# Tuning a nanobody against an Asp23/Gls24 family protein

The starting design is a nanobody that sits against the helices of an Asp23/Gls24 family envelope stress response protein from Shuttleworthia. All structures and binding effects here come from calculation rather than experiment.

Target: MAENHFAINEGVNVANDVFSIIAGLAACEVDGVSSLGGNLDAGSISKTTSSKLSRSVRLVRADDNTLRVAIIINLEFGYEIPKVCAQVQDRIKTTVENMTGLKVSEVNVRVEGVRLS

Starting nanobody: QVQLVESGGGLVQAGGSLRLSCAASGSSSRLGIMGWYRQAPGKQRDFLAVILDSGNAAYADSVKGRFTISRDNAKNTAYLQMNSLKVEDTAVYYCAATRTVAVGFDYWGQGTQVTVSS

Backbone model:
């Protein structure tokens, strides 16, 4: 197996930090989302480093004025995972399109964990 | 209840500069995200720039290096410094703002006309 499978992100052009912050904040406003990956909560998203945020939120720009978004989230216990993920996809798409004027062709949501309490 | 009022538009020769201001009234709360957009006749509204209350900003590629967004959080005011203006920059310029990111921009100004002559 090739070790470089784990570092494919190096060739991805990450969009401006402000838009990644906006996408992360939008996700955290969805009921059932407890944090971004790495337990990055809404209060810390706009204050974190670009390096730290990029581990959980990526926006990639294409030449045709479209964006692709990838995001990692943690969920609260007791929520229906597919429903929360669909709500995150919609919230991010709407928010990012309204703020950038670009189309969002894909929002990839990955669930890292569920907070038990 | 928040009203955004743009000012500073007008007629300017190509190569010139203008500074737009956007003052928010009707709220004691600081706005979270402020931005500038423009719309030329017969075209869709185009994104130009946004700025967070932290001062972090992003720009459309078409204006990067020529336009600068800034804000004064104490006055709830955003600014757009426009340099090296081109005839193609002729449009109505709109200020936008939000308290929350959930639905995008909640508030829009009425717009200010910028006309760049050759």
């Amino acid at each position: 197996m090739a070790e470089n499978h784990f570092a494919i992100n190096e060739g991805v052009n990450v969009a401006n930090d402000v838009f990644s912050i906006i996408a992360g904040l939008a996700a955290c406003e969805v009921d059932g989302v407890s944090s971004l990956g790495g337990n990055l909560d809404a209060g810390s998203i706009s204050k974190t480093t670009s390096s730290k945020l990029s581990r959980s939120v990526r926006l990639v720009r294409a030449d045709d004025n479209t964006l692709r978004v990838a995001i990692i989230i943690n969920l609260e216990f007791g929520y229906e995972i597919p429903k929360v993920c669909a709500q995150v996809q919609d919230r991010i798409k709407t928010t990012v399109e309204n703020m950038t004027g670009l189309k969002v062709s894909e929002v990839n949501v990955r669930v890292e964990g569920v907070r038990l309490s | 209840q928040v009203q955004l009022v743009e000012s500073g538009g007008g007629l300017v020769q190509a190569g010139g500069s203008l500074r737009l201001s956007c003052a928010a009234s009707g709220s004691s709360s600081r706005l979270g995200i402020m931005g500038w957009y423009r719309q030329a006749p017969g075209k869709q509204r185009d994104f130009l720039a946004v700025i967070l209350d932290s001062g972090n900003a992003a720009y459309a590629d078409s204006v990067k290096g020529r336009f600068t967004i800034s804000r004064d959080n104490a006055k709830n005011t955003a600014y757009l410094q426009m340099n090296s203006l081109k005839v193609e920059d002729t449009a109505v310029y709109y200020c936008a703002a939000t308290r929350t990111v959930a639905v995008g921009f909640d508030y829009w100004g009425q717009g200010t006309q910028v006309t760049v002559s050759s």

Numbering runs sequentially along each chain, without an antibody scheme. The binder's Ile33, Phe47, Val50, Leu52 and Ala58 cover a hydrophobic patch around the target's Val18, Phe19, Ile21, Ile22 and Met99. Its CDR3 loop reaches the target's Leu25, Glu29 and Thr95. Each candidate is made from, and compared with, the best design so far, called the parent.

1. Q: What does A102G+V103R do in CDR3?

A: Predicted binding is greatly reduced. The nanobody docks differently: position 102 gives up the target's Glu29 and Arg91 for a backbone hydrogen bond to Asn98, which Arg103, like the valine before it, only grazes.

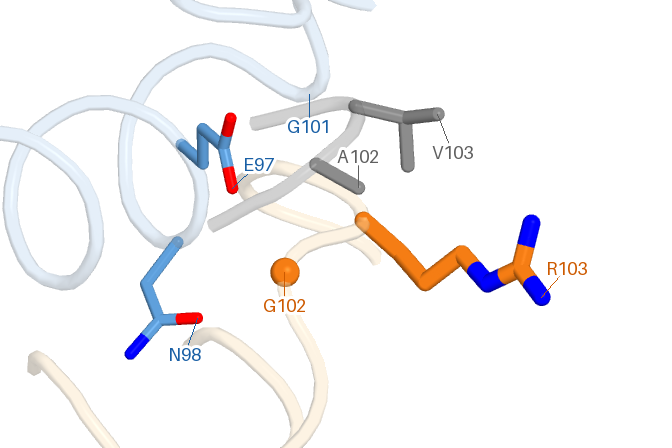
A102G+V103R near target Glu97, Asn98 and Gly101, with the old binder laid onto the new pose (old side chains gray, new orange, target blue). Dashes in these pictures mark polar contacts in a single prediction; some don't hold up in repeat predictions, and the text doesn't count them.

2. Q: How does A57L fare in CDR2?

A: It is predicted to bind far more weakly. Alanine skims the target's Asn16 and Val18, and leucine only Val18. Such a small contact change doesn't explain the drop.

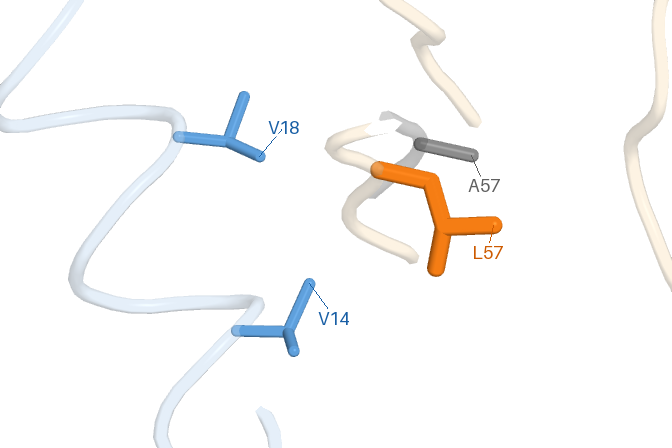
A57L beside target Val14 and Val18.

3. Q: What about I33L+L52T, in CDR1 and CDR2?

A: Predicted binding falls sharply, and no reliable pose emerges. In the parent, Ile33 rests on the target's Ile22 and Met99, and Leu52 on Val18 and Ile21. Reshaping one and shortening the other may undo that hydrophobic fit.

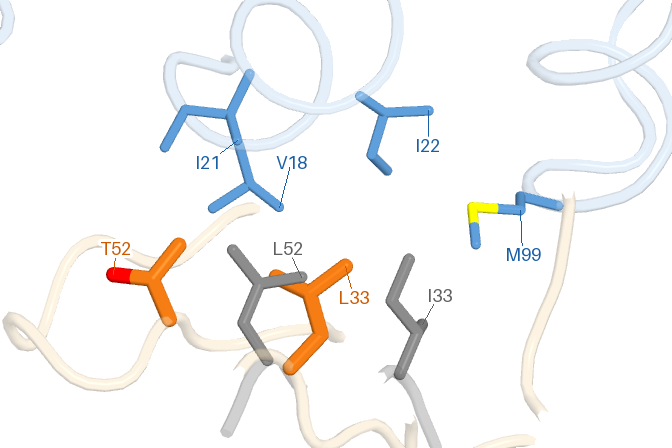
I33L+L52T with target Val18, Ile21, Ile22 and Met99.

4. Q: How does CDR2 respond to V50T+L52W?

A: Predicted binding is much reduced, again without a dependable pose. Threonine puts a hydroxyl where valine meets the target's Phe19, and tryptophan may crowd leucine's site. Either could be responsible.

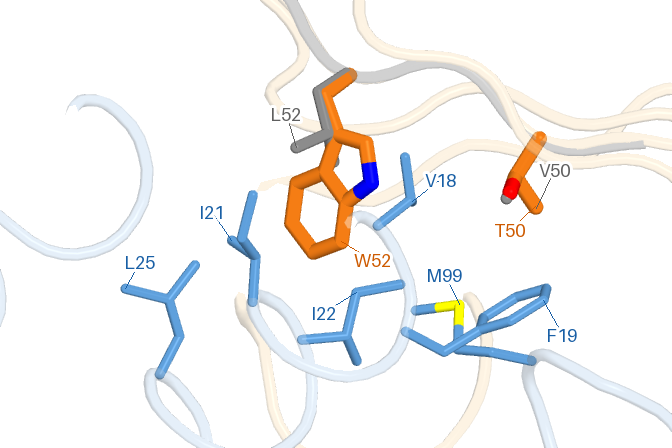
V50T+L52W laid onto the parent's pose, near target Val18, Phe19, Ile21 and Ile22.

5. Q: What comes of N56K+A102G, in CDR2 and CDR3?

A: Predicted binding is improved, making this the parent. Lys56 lies against the target's Ile21, which asparagine only brushed. Gly102 drops alanine's contact with Arg91 but hydrogen-bonds through its backbone to Thr95 as well as Glu29. The binder's Leu52 and Val101 also reach the target's Ile22.

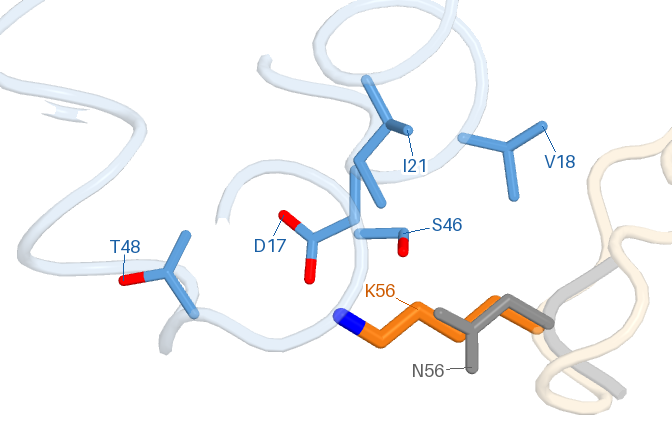
N56K among target Asp17, Val18, Ile21, Ser46 and Thr48.

6. Q: What happens with K56V?

A: The candidate is predicted to bind more weakly. Valine loses the packing on the target's Ile21 and scarcely reaches Asp17 and Val18, suggesting that lysine's length matters.

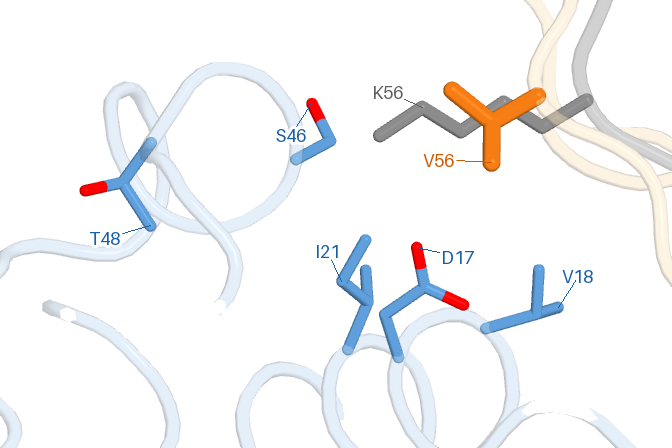
K56V near target Asp17, Val18 and Ile21.

7. Q: What does S54T do in CDR2?

A: Predicted binding is improved, and the replacement is kept. Serine has no lasting contact, whereas threonine, one methyl group larger, rests on the target's Ser46. The binder's Lys56 also gains a hydrogen bond to the target's Thr48 backbone.

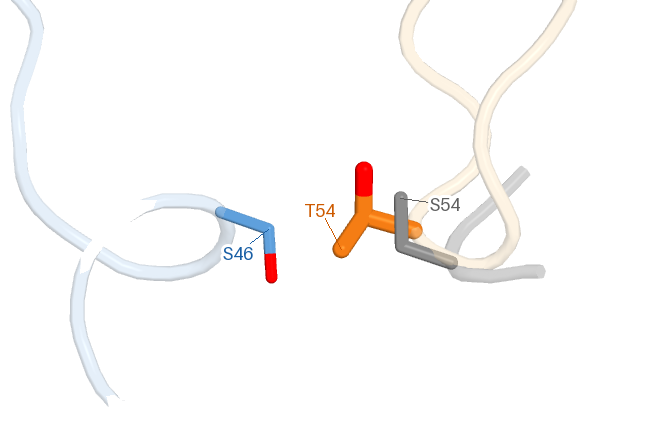
S54T beside target Ser46.

8. Q: How does L52K+T100P, in CDR2 and CDR3, fare?

A: It is predicted to bind much more weakly, with no trustworthy pose. Lysine brings a charge to leucine's place on the target's Val18, Ile21 and Ile22. The binder's Thr100 only grazes the target's Glu29, but proline could distort the loop.

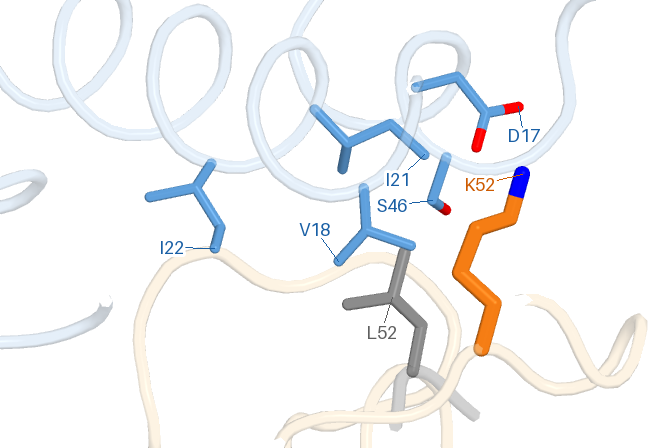
L52K with target Asp17, Val18, Ile21, Ile22 and Ser46.

9. Q: And L52R+A57G in CDR2?

A: Predicted binding is greatly reduced. In a different pose, Arg52 leaves leucine's hydrophobic site for the target's Asn98 backbone and Met99, and Gly57 loses alanine's faint contacts. The old site probably suits a charge poorly.

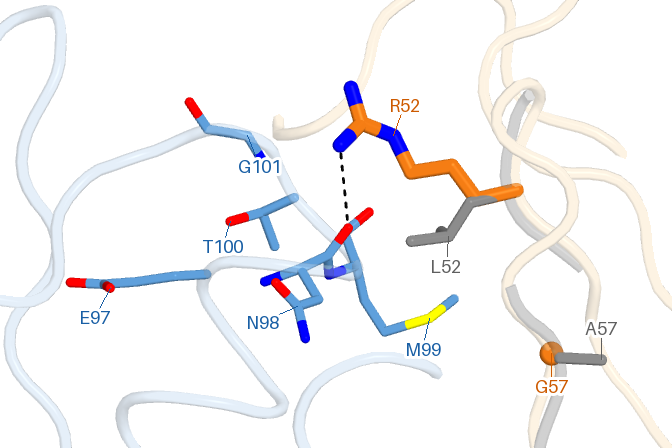
L52R+A57G near target Asn98 and Met99, with the old binder laid onto the new pose.

10. Q: What is the effect of T54R+K56R?

A: Predicted binding drops steeply. Arg54 moves from the target's Ser46 to Lys47. Arg56 keeps lysine's salt bridge to Asp17 and bond to Thr48, but not its packing on Ile21. The pose shifts, costing contacts with the target's Phe19 and Ile22, so charge alone seems insufficient.

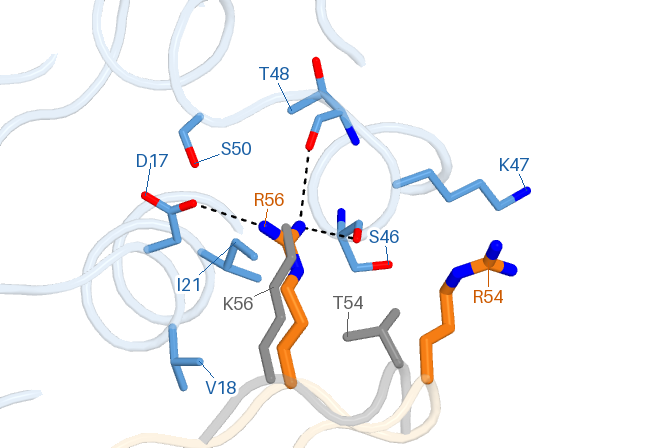
T54R+K56R near target Asp17, Ile21, Ser46, Lys47 and Thr48.

11. Q: What does K56N, a return to the starting residue, do?

A: Predicted binding is reduced. Asparagine only brushes the target, giving up the links to Asp17, Ile21 and Thr48. As the sole replacement, it shows that lysine contributes in its own right.

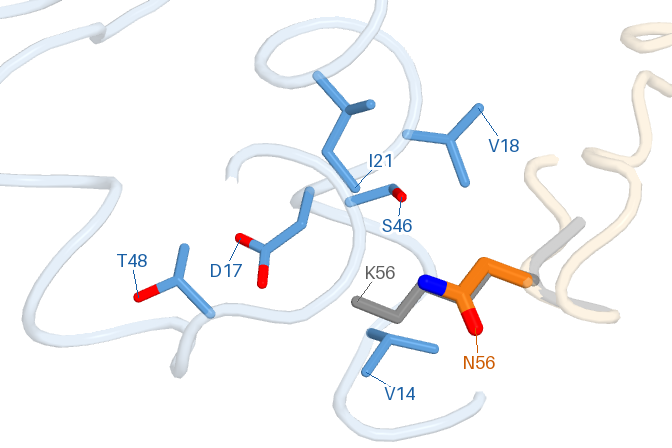
K56N near target Asp17, Ile21 and Thr48.

12. Q: How about L52H+V103I?

A: This candidate is predicted to bind far more weakly. Ile103 keeps valine's contacts with the target's Thr94 and Asn98, while His52 leaves Val18, Ile21 and Ile22 for Ser46. That makes histidine the likelier cause.

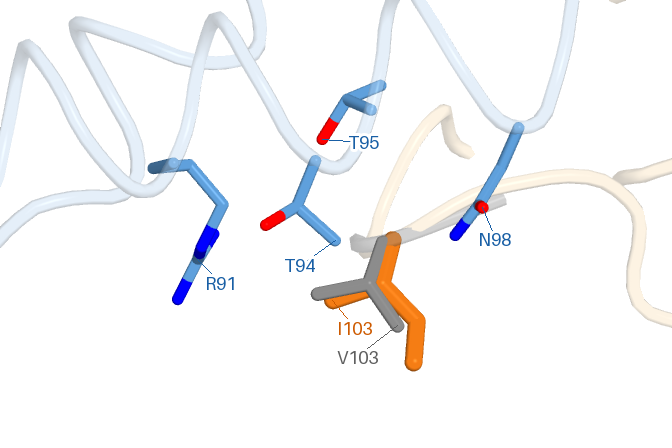
V103I with target Arg91, Thr94, Thr95 and Asn98.

13. Q: What follows from I33F+G102P?

A: Predicted binding is much reduced. Phe33 adds the target's Leu25 and Met99 to isoleucine's Ile22 contact, but the binder's Val50, Leu52 and Lys56 each lose packing. Pro102, which has no backbone NH, loses glycine's hydrogen bond to the target's Glu29.

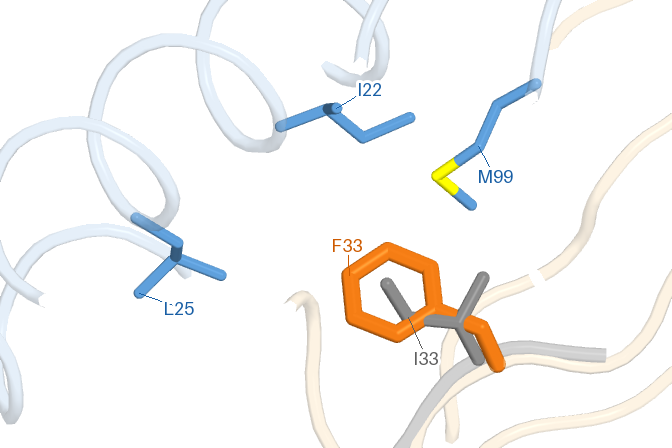
I33F against target Ile22, Leu25 and Met99.

14. Q: What does L52N+G102D do?

A: Predicted binding is reduced. The nanobody settles differently, with Asn52 leaving leucine's site to bond with the target's Asn98 and Met99 backbone. Asp102 trades glycine's backbone bonds for a salt bridge to the target's Arg61. These polar contacts apparently don't make up the loss.

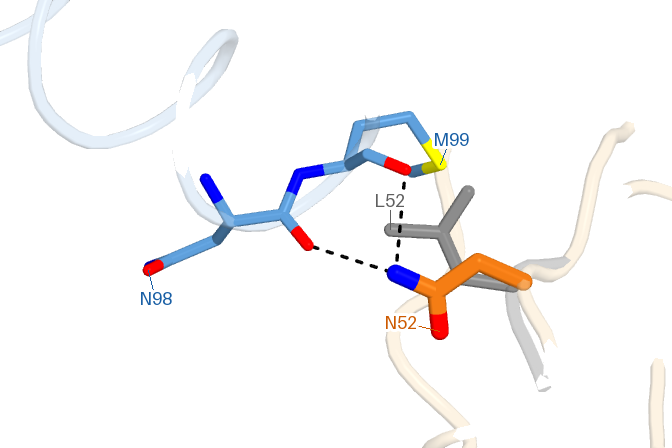
L52N near target Asn98 and Met99, with the old binder laid onto the new pose.

15. Q: How does G32L+V103R, in CDR1 and CDR3, fare?

A: It is predicted to bind more tightly and becomes the parent. Leu32 just reaches the target's Leu25, where glycine has no stable contact. Arg103 keeps valine's contacts and adds a salt bridge to the target's Asp90, a hydrogen bond to Thr94 and packing on Arg91, despite their like charges. Arginine may contribute more, though neither replacement is tested alone. The contrast with candidate 1 suggests that its value depends on the surrounding binder residues.

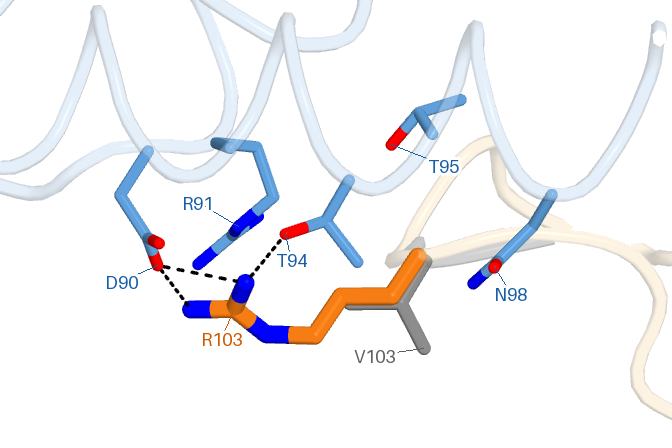
V103R among target Asp90, Arg91, Thr94, Thr95 and Asn98.

16. Q: What about L52W+G102Q?

A: Predicted binding is greatly reduced, and no convincing pose is found. Tryptophan may be too bulky for leucine's site, and glutamine could disturb glycine's backbone bonds to the target's Glu29 and Thr95.

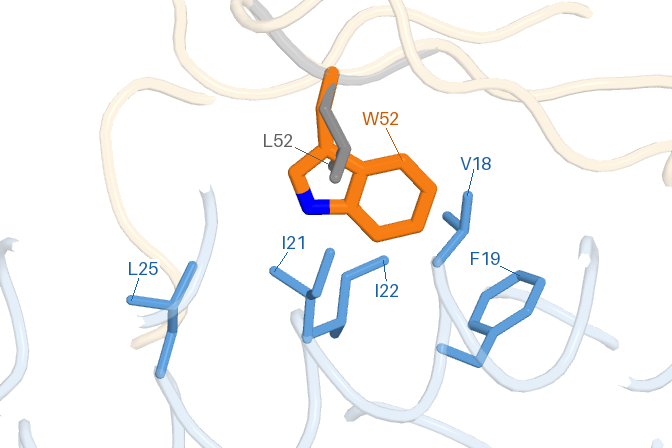
L52W laid onto the parent's pose, near target Val18, Phe19, Ile21, Ile22 and Leu25.

17. Q: What happens with V50M+V101S?

A: Weaker binding is predicted. Met50 spreads beyond the target's Phe19 to Val18, Ile22 and Met99. Ser101, however, keeps only Leu25, losing valine's packing on Ala26 and Thr95 and its backbone bond to Glu29. That loss may outweigh methionine's reach.

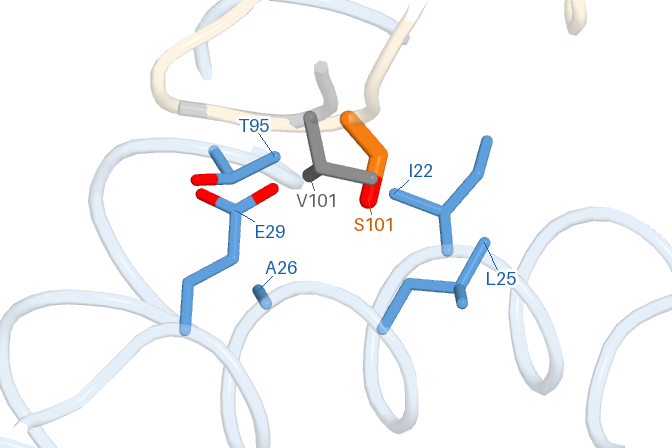
V101S near target Ile22, Leu25, Ala26, Glu29 and Thr95.

18. Q: How does L52F+G104E fare?

A: It is predicted to bind far more weakly. Phe52 adds the target's Leu25 and Ser46 to leucine's contacts, and Glu104 rests on Asn98, where glycine only skimmed Thr95 and Met99. Yet the binder's Ile33, Val50 and Val101 each lose a contact, perhaps because the larger side chains push them away.

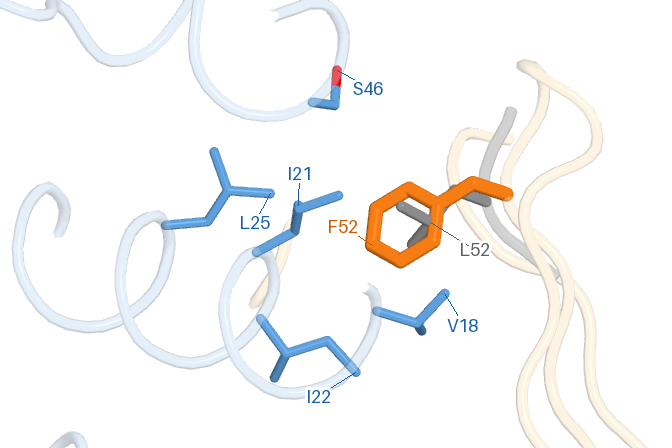
L52F with target Val18, Ile21, Ile22, Leu25 and Ser46.

The best design overall is candidate 15, carrying G32L+S54T+N56K+A102G+V103R. It is predicted to bind far more tightly than the starting nanobody, with a confidently modelled interface.

Final nanobody: QVQLVESGGGLVQAGGSLRLSCAASGSSSRLLIMGWYRQAPGKQRDFLAVILDTGKAAYADSVKGRFTISRDNAKNTAYLQMNSLKVEDTAVYYCAATRTVGRGFDYWGQGTQVTVSS

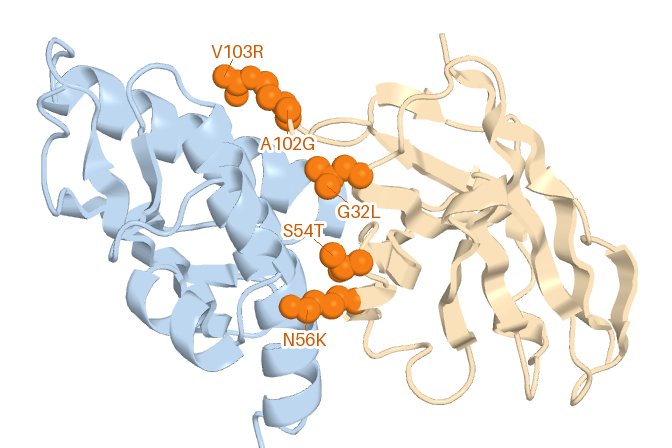
The final complex, target pale blue and binder pale orange, with side chains that differ from the start as orange spheres.

For this target, the predictions favor a closely fitted hydrophobic core. The binder's Ile33, Phe47, Val50, Leu52 and Ala58 cover the target's Val18, Phe19, Ile21 and Ile22, while its Tyr37 and Phe105 meet the target's Met99. Every candidate that replaces Leu52 has reduced predicted binding, although each also carries a second replacement.

Around that core, the predictions favor threonine at binder position 54, a long lysine at 56 to reach the target's Ile21, and a small alanine at 57. In CDR3 they favor a hydrophobic valine at 101, glycine at 102 for backbone bonds to the target's Glu29 and Thr95, and, with the other retained replacements, arginine at 103 facing the target's Asp90. They argue against polar, charged or aromatic residues at 52, shorter side chains at 56, and extra bulk that gains contacts at its neighbors' expense.